Antibody Fv variants against the chloroplast dehydrogenase TIC 32

The target is TIC 32, a chloroplast short-chain dehydrogenase from the legume tribe Phaseoleae, and the sequence used may cover only one domain. The binding site spans a set of strands and their neighbouring loops and helices.

Target sequence: MWVWPFSRKGGSGFSSSSTAEEVTHGIDGTYLTAIVTGASSGIGAETARVLALRGVHVIMGVIDMIGANNVKEAILKQIPTAKVDIMELDLSSMESVRNFAAKFNSSGLPLNILM

Starting Fv: VH: EVQLVQSGAEVKKPGASVKVSCKASGYTFTSHAMHWVRQAPGQGLEWIGYIFPGNGDTTYRRKFQGRVTMTADTSTSTVYMELSSLRSEDTAVYYCARLGGANRYFAYWGQGTLVTVSS VL: DVQVTQSPSSLSASVGDRVTITCRSSQSLPDWITYKDVSWYLHKPGKAPQLLIYEASNRASGVPDRFSGSGSGTDFTLTISSLQPEDFATYYCQQFLNKTHTFGQGTKVEIK

A model of the two together, with the target as the first chain:
């Protein structure tokens, strides 16, 4: 499993965005699948974008389904061939976590990256 | 512009090996996998596998595992596919191909290399 | 092992005809996954295959709008709304599933 190596130093989404693109340069994500939690805004949304840019299939695990759909639409406008899907995930609810895991496991998709 | 230029036609006897080259230009060679697809006479397209030149990782279709070897030479931006223990049914046109960006469809193709296996 | 079957294997048609080719896979992704790793290619003898449709329904750059793709689950379709002289060729669908690229056996479209 590959874990995202970026930190939130500086507290700037712009700075984090530049670091994400630099670190992922030359990575072929074409056959990889990632779960990105908190992907409806901020660094989570930028993480989802950069992974999708490298060909990774991104599954956005979020509580804010409307916000996540807006992020997905923005990614697809910029990267029309991006592979982005959304699943509801409330990390404060054990039932939600179990439902998410069951749905993901039944998909047959690999889990290569968890953020 | 992306260009994939392959080596010329080959005639081989059963049991021999063949090594086909594919020289890439117009993109960062180490950032994209190079795939091989073949077509035997009267048959459809058949995916063989790929190599990622950036780290040398390979994936081969199970049918070819043990008979195919792919290598890359980053100094010449060239991928090689070697198929050993040739049989008459390996007679085919062999294409190198690259995916479109980071997606799973073949947007760029070499011109093809005919390999004929005959006694 | 994913198997991909095209129908028909060949057909005869005239210029102006509507042509429909189907592609059936032995496996599919779950419905909640919105992307579809299905593409269609045109192939003429002596030439490299040419991408027509990617992700089931998107036309590749420069492909005329008479070509369209649709489908979901295990069943996908390529439609040529009004066949032109340059469209007489063999057509292949290709799917990616289980880390494998699998082509259909091809559909030869011949002039009647």
């Amino acid at each position: 499993m590959w874990v995202w190596p970026f930190s939130r130093k500086g507290g700037s989404g712009f700075s984090s965005s530049s670091t994400a693109e630099e670190v992922t340069h030359g990575i072929d994500g074409t056959y990889l699948t990632a779960i990105v939690t908190g992907a409806s805004s901020g660094i989570g949304a930028e993480t989802a974008r950069v992974l999708a840019l490298r060909g990774v299939h991104v599954i956005m695990g979020v509580i804010d389904m409307i916000g996540a759909n807006n992020v997905k639409e923005a990614i697809l406008k910029q990267i029309p061939t991006a592979k982005v899907d959304i699943m509801e995930l409330d990390l404060s609810s054990m039932e939600s976590v179990r439902n998410f895991a069951a749905k993901f496991n039944s998909s047959g998709l690999p889990l290569n990256i968890l953020m | 512009e992306v260009q994939l230029v392959q080596s010329g036609a080959e005639v081989k006897k059963p049991g021999a090996s063949v090594k086909v080259s594919c020289k890439a230009s117009g993109y960062t060679f180490t950032s994209h996998a190079m795939h091989w697809v073949r077509q035997a006479p009267g048959q459809g397209l058949e995916w063989i596998g790929y190599i990622f030149p950036g780290n040398g990782d390979t994936t081969y279709r199970r049918k070819f595992q043990g008979r195919v070897t792919m290598t890359a030479d980053t100094s010449t931006s060239t991928v090689y596919m070697e198929l050993s223990s040739l049989r008459s049914e390996d007679t085919a046109v062999y294409y190198c191909a690259r995916l479109g960006g980071a997606n799973r469809y073949f947007a760029y193709w070499g011109q093809g290399t005919l390999v004929t296996v005959s006694s | 092992d994913v198997q991909v079957t095209q129908s028909p294997s060949s057909l005869s048609a005239s210029v102006g005809d509507r042509v429909t080719i189907t592609c059936r896979s032995s496996q599919s992704l779950p419905d909640w996954i919105t992307y579809k790793d299905v593409s269609w290619y045109l192939h003429k003898p002596g030439k490299a295959p040419q991408l027509l449709i990617y992700e089931a329904s998107n036309r590749a750059s420069g492909v005329p709008d008479r070509f369209s793709g649709s489908g979901s689950g295990t069943d996908f379709t390529l439609t040529i709304s009004s066949l032109q002289p340059e469209d007489f060729a063999t057509y292949y669908c290709q799917q990616f599933l289980n880390k494998t690229h699998t082509f259909g056996q091809g559909t030869k479209v011949e002039i009647k």

Binder residues are marked HC (heavy chain) or LC (light chain) and numbered sequentially along each chain; unmarked residues belong to the target. All structures, and the effect of every replacement, are computed rather than measured. Each design is made from and compared with the template, the best design so far.

The first design carries HC R104W. The original arginine, in CDR-H3, hydrogen-bonds to the backbone of target Thr30 and lies against Thr30 and the similarly charged Lys83. The replacement seems to hurt predicted binding. The variant cannot be placed reliably on the target, but the result suggests that the arginine's contacts outweigh any repulsion from the lysine.

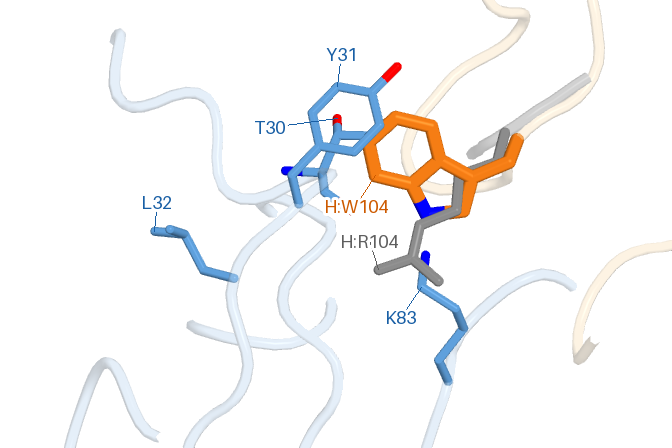
HC R104W, laid onto the template's pose near target Thr30, Tyr31 and Lys83, with the old side chain gray, the new one orange and target residues blue. The close-ups each come from a single predicted structure, whose polar contacts are dashed; the discussion ignores those that don't recur across predictions.

LC T34P replaces a CDR-L1 threonine that hydrogen-bonds to Lys72 and Asp85, also reaching Asp85 through its backbone. For binding, the replacement is predicted to be detrimental, and the resulting pose is uncertain. Proline has neither a hydroxyl nor a backbone NH, so it probably cannot sustain this polar network.

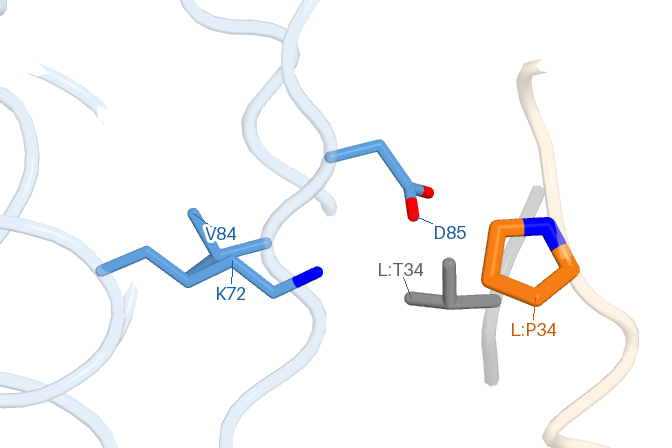
LC T34P beside target Lys72, Val84 and Asp85.

HC N103Y is paired with LC L97A. The asparagine touches and hydrogen-bonds to Thr81, while the leucine has no consistent target contact. Introduced into the template, the pair produces a loss in modelled binding, with no dependable structure. Tyrosine may be too bulky beside Thr81, or alanine may leave CDR-L3 less well supported.

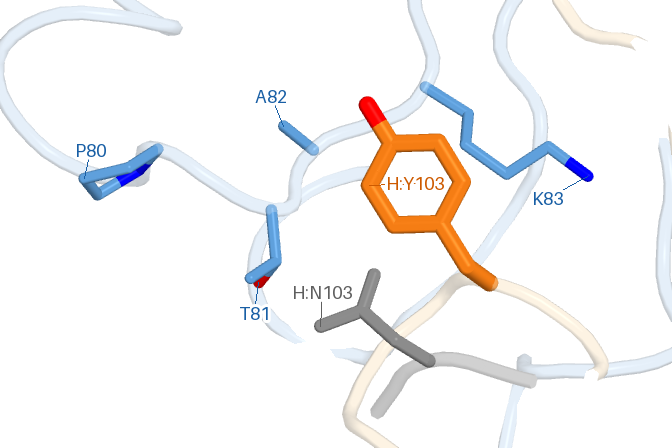
HC N103Y beside target Pro80, Thr81 and Lys83.

HC F52Y adds a hydroxyl to a CDR-H2 ring that rests against Asp28. With it installed, the Fv is expected to be a far superior binder, and it becomes the template. The tyrosine keeps the packing and gains a hydrogen bond to Asp28. Offering the carboxylate a donor without giving up the ring probably accounts for the gain.

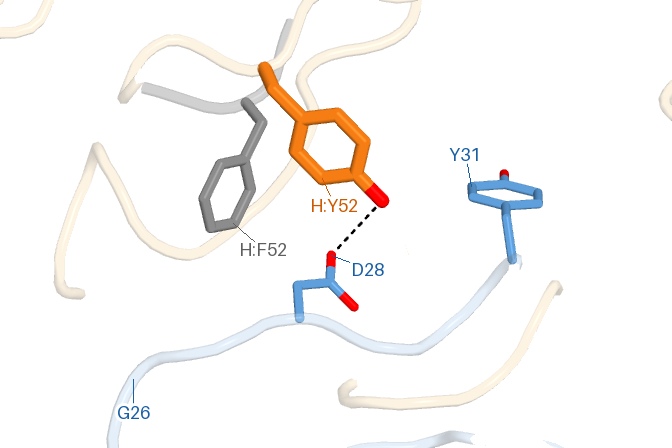
HC F52Y beside target Gly26, Asp28 and Tyr31.

LC I33T alters a CDR-L1 isoleucine that sits against His57 and Leu109. Predicted binding after the replacement is much weaker, and no clear binding geometry emerges. Threonine keeps the branched shape but is smaller and more polar, which probably suits the hydrophobic surface of Leu109 poorly.

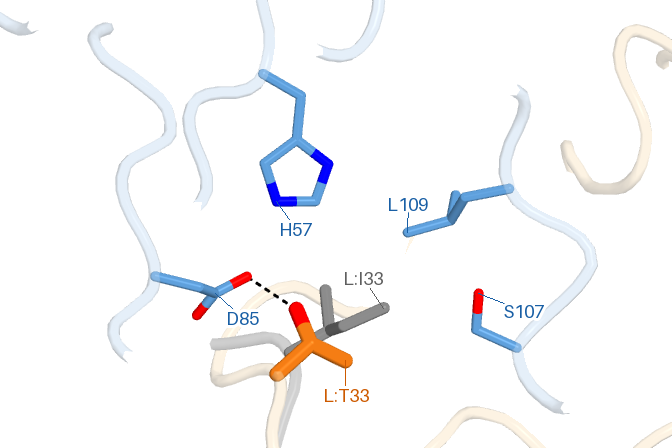
LC I33T beside target His57, Asp85 and Leu109.

LC Y35Q removes a CDR-L1 ring that lies against His57 and Lys83. Should the binder carry it, its affinity is expected to fall sharply. The new contacts cannot be assigned with confidence. A flexible amide is plausibly a poor substitute for a broad ring against a histidine and the aliphatic part of a lysine.

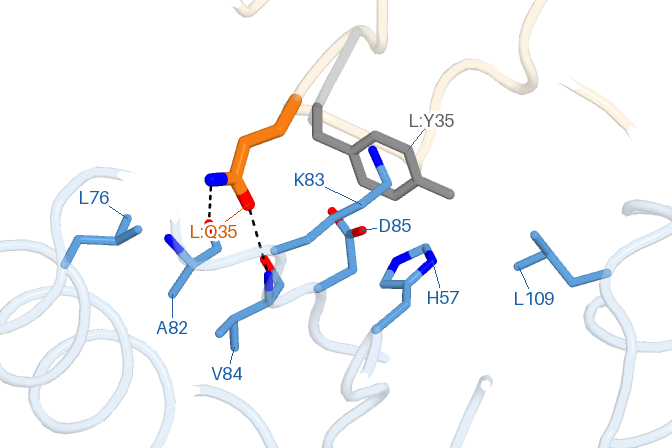
LC Y35Q beside target His57, Lys83 and Asp85.

HC R104E reverses the charge of the arginine that bonds to the Thr30 backbone and touches Lys83. This seems to hurt modelled binding severely and leaves the pose unresolved. Although glutamate might be expected to attract the lysine, its side chain cannot donate a hydrogen bond to a backbone carbonyl. Together with the tryptophan result, this suggests a need for a long, flexible donor.

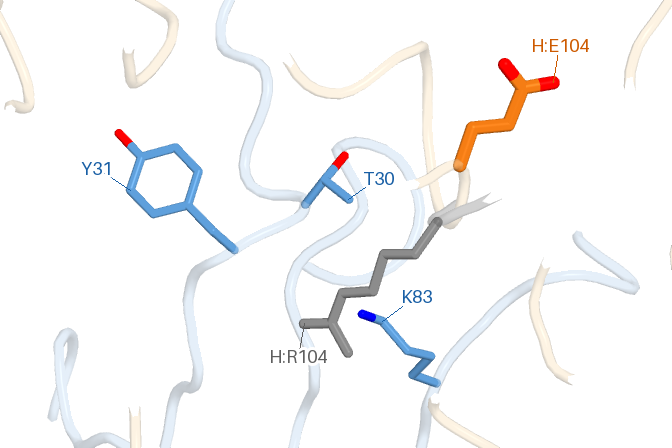
HC R104E beside target Thr30, Tyr31 and Lys83.

HC Y50L and HC A102T are made together. The CDR-H2 tyrosine contacts target Tyr31, and the CDR-H3 alanine makes a backbone hydrogen bond to Lys83. As far as predicted binding goes, the pair is beneficial, and both replacements enter the template. The leucine still contacts Tyr31, while the threonine keeps the backbone bond and adds packing against Arg54 and Gly55. HC Asn103 gains a bond to the Thr81 backbone, and HC Tyr52 loses its bond to Asp28. The wider CDR-H3 contact may explain the gain, but neither replacement can be credited alone.

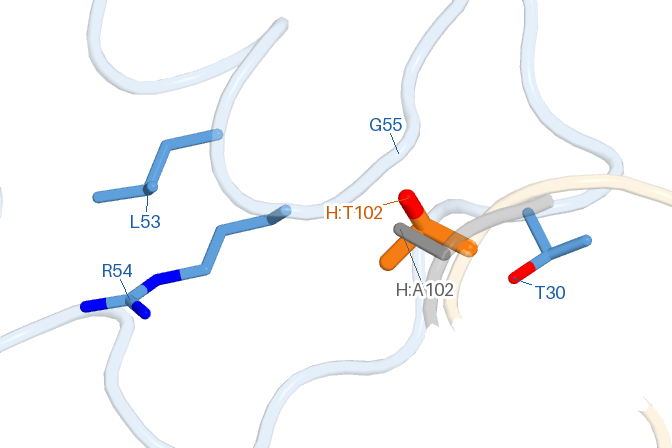
HC A102T beside target Thr30, Arg54 and Gly55.

HC N103F and LC I33Y put rings in place of the asparagine bonded to Thr81 and the isoleucine against His57 and Leu109. In the template, they produce a large loss in computed binding, with no trustworthy pose. Phenylalanine cannot make the asparagine's side-chain hydrogen bonds, and tyrosine may crowd the isoleucine's space; either could be responsible.

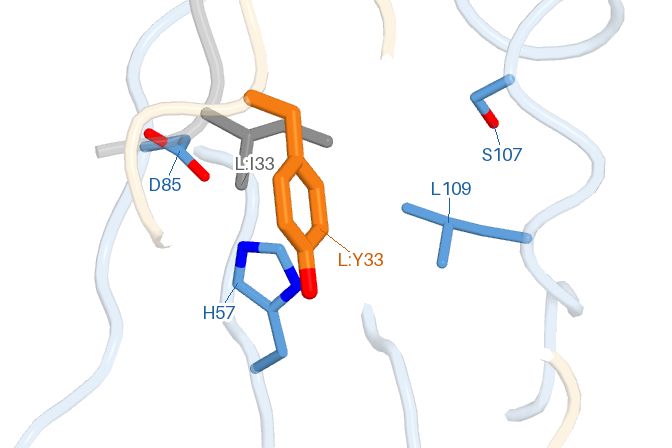
LC I33Y beside target His57, Asp85 and Leu109.

LC I33L exchanges the isoleucine against His57 and Leu109 for its isomer. With leucine installed, the Fv is predicted to be an inferior binder. The side chain leaves both partners and touches Asp85, while LC Trp32 gains contact with Ser107 and LC Tyr35 gains a backbone bond to Asp85. Since size and hydrophobicity hardly change, the position of the branch appears to matter.

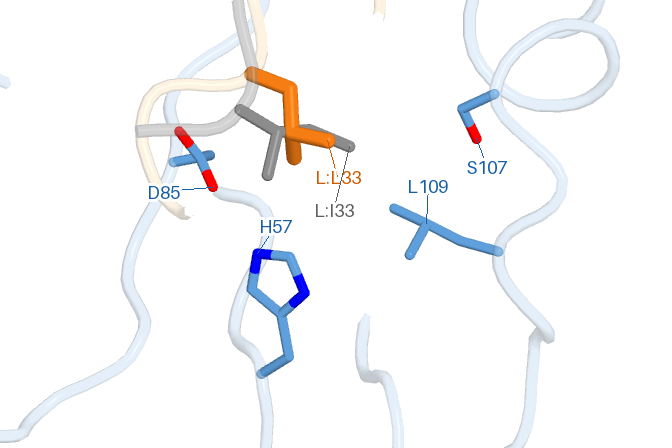
LC I33L beside target His57, Asp85 and Leu109.

HC Y52F is combined with LC W32F. The tyrosine rests on Asp28, and the CDR-L1 tryptophan covers Ile59, Asp85, Met87 and Lys103. Modelled binding afterwards is far weaker. HC Phe52 shifts to Tyr31, and LC Phe32 gives up Asp85 while picking up Ser107 and Leu109. LC Asp37 and LC Glu55 form salt bridges with Lys83, but CDR-H3 loses contacts with Tyr31, Thr81 and Lys83. The earlier gain from HC F52Y suggests that its reversal contributes, so the cost of the smaller LC ring is unclear.

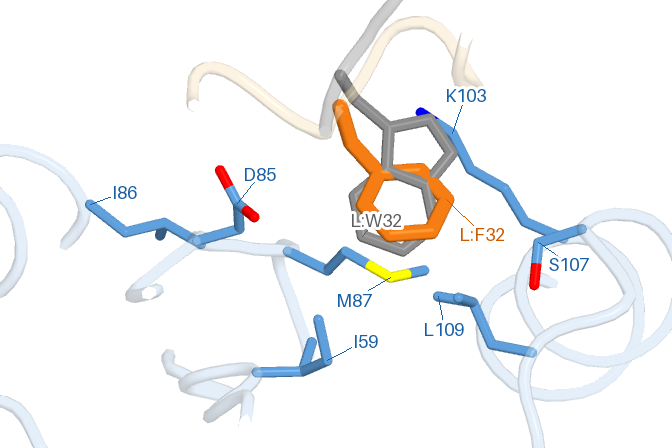
LC W32F among target Ile59, Asp85, Met87 and Lys103.

LC P30E and LC T34A replace a proline that touches Ser107 and the threonine bonded to Lys72 and Asp85. Should the binder carry both, its predicted affinity drops steeply, and its placement becomes uncertain. Alanine lacks the hydroxyl used for hydrogen bonding, and losing the proline may loosen CDR-L1, but these effects cannot be separated.

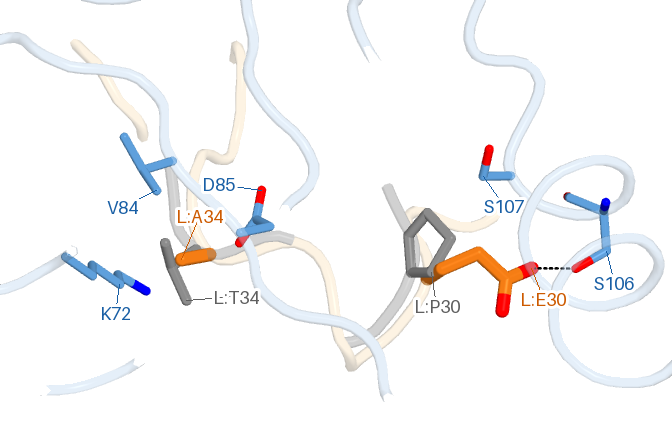
LC P30E and LC T34A with target Lys72, Asp85 and Ser107.

HC T102Q lengthens the residue that contacts Arg54 and Gly55 and bonds through its backbone to Lys83. The replacement seems to matter little for predicted binding, so the template keeps threonine. Glutamine retains the packing and exchanges the Lys83 bond for one to Thr30. HC Arg104 gains contact with Lys83 and LC Ile33 with Asp85, while HC Asn103 loses its bond to the Thr81 backbone. These gains and losses may roughly cancel.

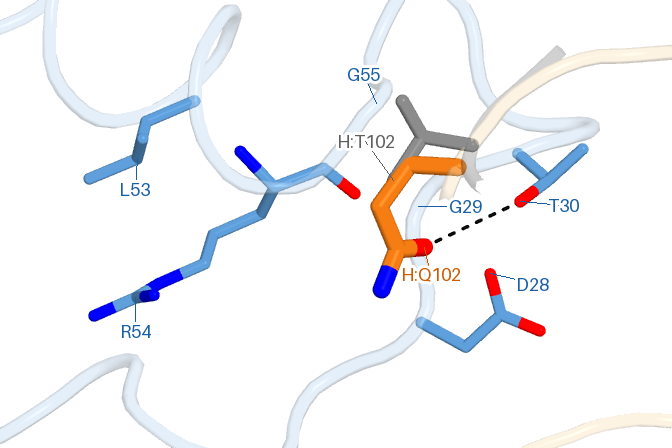
HC T102Q beside target Thr30, Arg54 and Gly55.

HC H32Q accompanies LC I33F. The CDR-H1 histidine only grazes Asp28, whereas the isoleucine sits against His57 and Leu109. For binding, the combination is computed to be strongly detrimental. The glutamine makes no lasting contact, the phenylalanine keeps the isoleucine's partners, and HC Arg104 and LC Trp32 gain contact with Lys83 and Ser107, respectively. These contacts do not explain the loss, although it is consistent with the other replacements of LC Ile33.

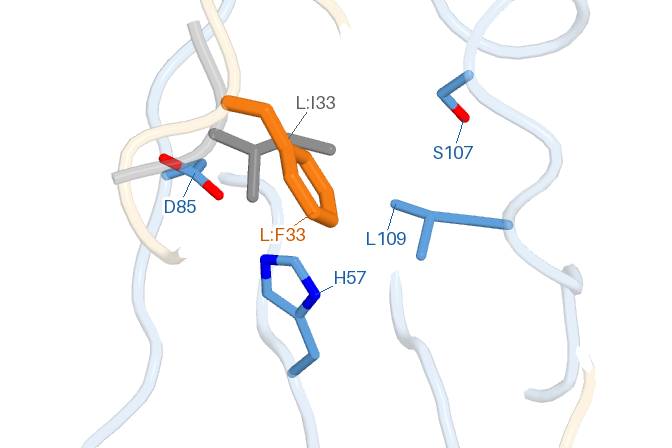
LC I33F beside target His57, Ser107 and Leu109.

LC Y35N puts a short amide in place of the ring against His57 and Lys83. Introduced into the template, it produces a large loss in predicted binding. The asparagine scarcely reaches Lys83, and CDR-H3 loses contacts with Tyr31, Thr81 and Lys83. A new salt bridge from LC Asp37 to Lys83 and a bond from HC Arg104 to the Gly55 backbone apparently fail to compensate. As with glutamine, the missing ring is the likely cause.

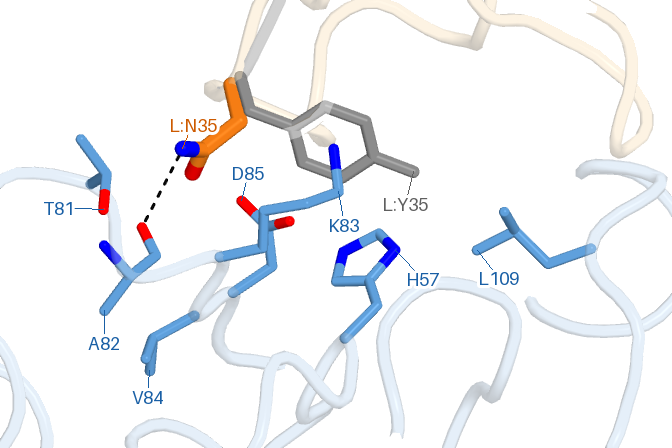
LC Y35N beside target His57, Lys83 and Asp85.

HC T102Y places a ring where threonine touches Arg54 and Gly55 and makes a backbone bond to Lys83. With it installed, the Fv is predicted to be a superior binder, and it becomes the template. The tyrosine lies against Asp28 and Arg54, and its backbone now bonds to Thr30. HC Arg104 gains contact with Lys83, and HC Asn103 loses its bond to the Thr81 backbone. The ring probably helps by spanning the Asp28 loop and the Arg54 helix.

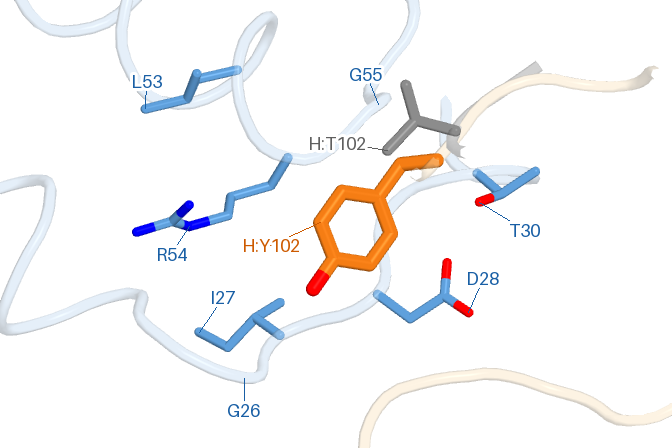
HC T102Y beside target Asp28, Thr30 and Arg54.

HC Y102N replaces that tyrosine, which contacts Asp28, Thr30 and Arg54. Computed binding after the replacement is weaker, and the template keeps tyrosine. Asparagine bonds to the Leu53 backbone and touches Arg54 and Gly55, but no longer engages Asp28 or Thr30. This supports the inference that the ring's broad reach is worth more here than a small polar group.

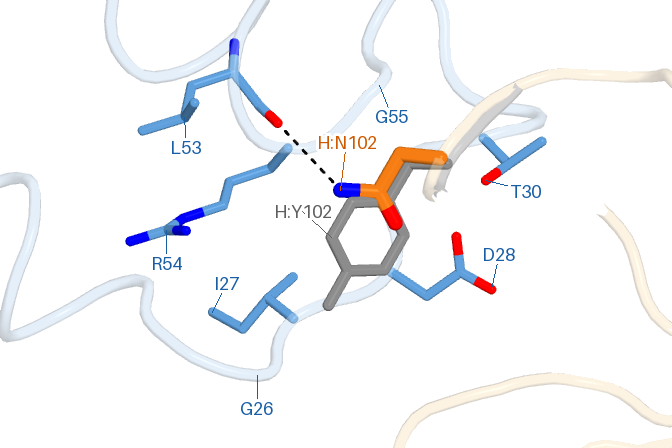
HC Y102N beside target Asp28, Leu53, Arg54 and Gly55.

The best design overall carries HC Y50L, HC F52Y and HC A102Y relative to the starting Fv, with the light chain unchanged. It is predicted to bind far better than the start, and its interface is modelled with confidence.

Final Fv: VH: EVQLVQSGAEVKKPGASVKVSCKASGYTFTSHAMHWVRQAPGQGLEWIGLIYPGNGDTTYRRKFQGRVTMTADTSTSTVYMELSSLRSEDTAVYYCARLGGYNRYFAYWGQGTLVTVSS VL: DVQVTQSPSSLSASVGDRVTITCRSSQSLPDWITYKDVSWYLHKPGKAPQLLIYEASNRASGVPDRFSGSGSGTDFTLTISSLQPEDFATYYCQQFLNKTHTFGQGTKVEIK

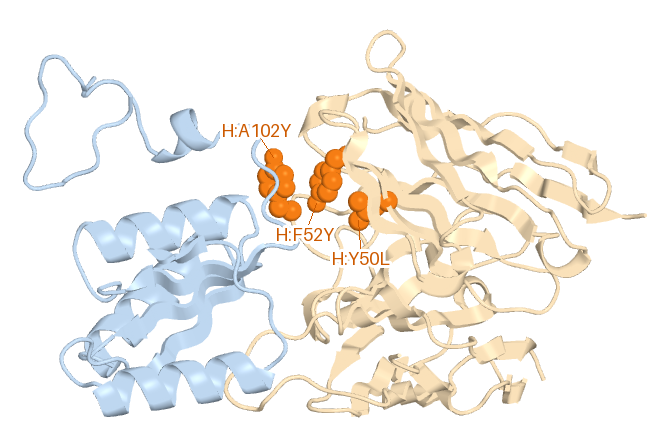
The final complex, with the target pale blue, the binder pale orange and the side chains of HC Y50L, F52Y and A102Y as orange spheres.

Against this target, the predictions favor a CDR-L1 that fits closely over the strands. LC position 33 prefers isoleucine against His57 and Leu109, where even leucine falls short, and LC position 35 prefers tyrosine to an amide against His57 and Lys83. LC Thr34 supplies hydrogen bonds to Lys72 and Asp85. LC Pro30 and LC Trp32 extend the contact surface, although each is tested only alongside another replacement.

On the heavy chain, the predictions favor tyrosine at positions 52 and 102, both against Asp28, with the latter also reaching Arg54. The hydrogen bond from HC Tyr52 is absent from the final model, so the reason for that preference remains tentative. HC position 104 prefers arginine, which bonds to the Thr30 backbone. Asparagine at HC position 103 appears to suit Thr81, and leucine at HC position 50 is accommodated against Tyr31, though both conclusions rest on paired replacements. HC His35, LC Phe96 and LC His101 also surround Tyr31 but are untested. The changes to avoid, on these predictions, are reshaping LC Ile33, removing the ring of LC Tyr35, putting proline at LC position 34, and making HC position 104 acidic merely because a target lysine lies nearby.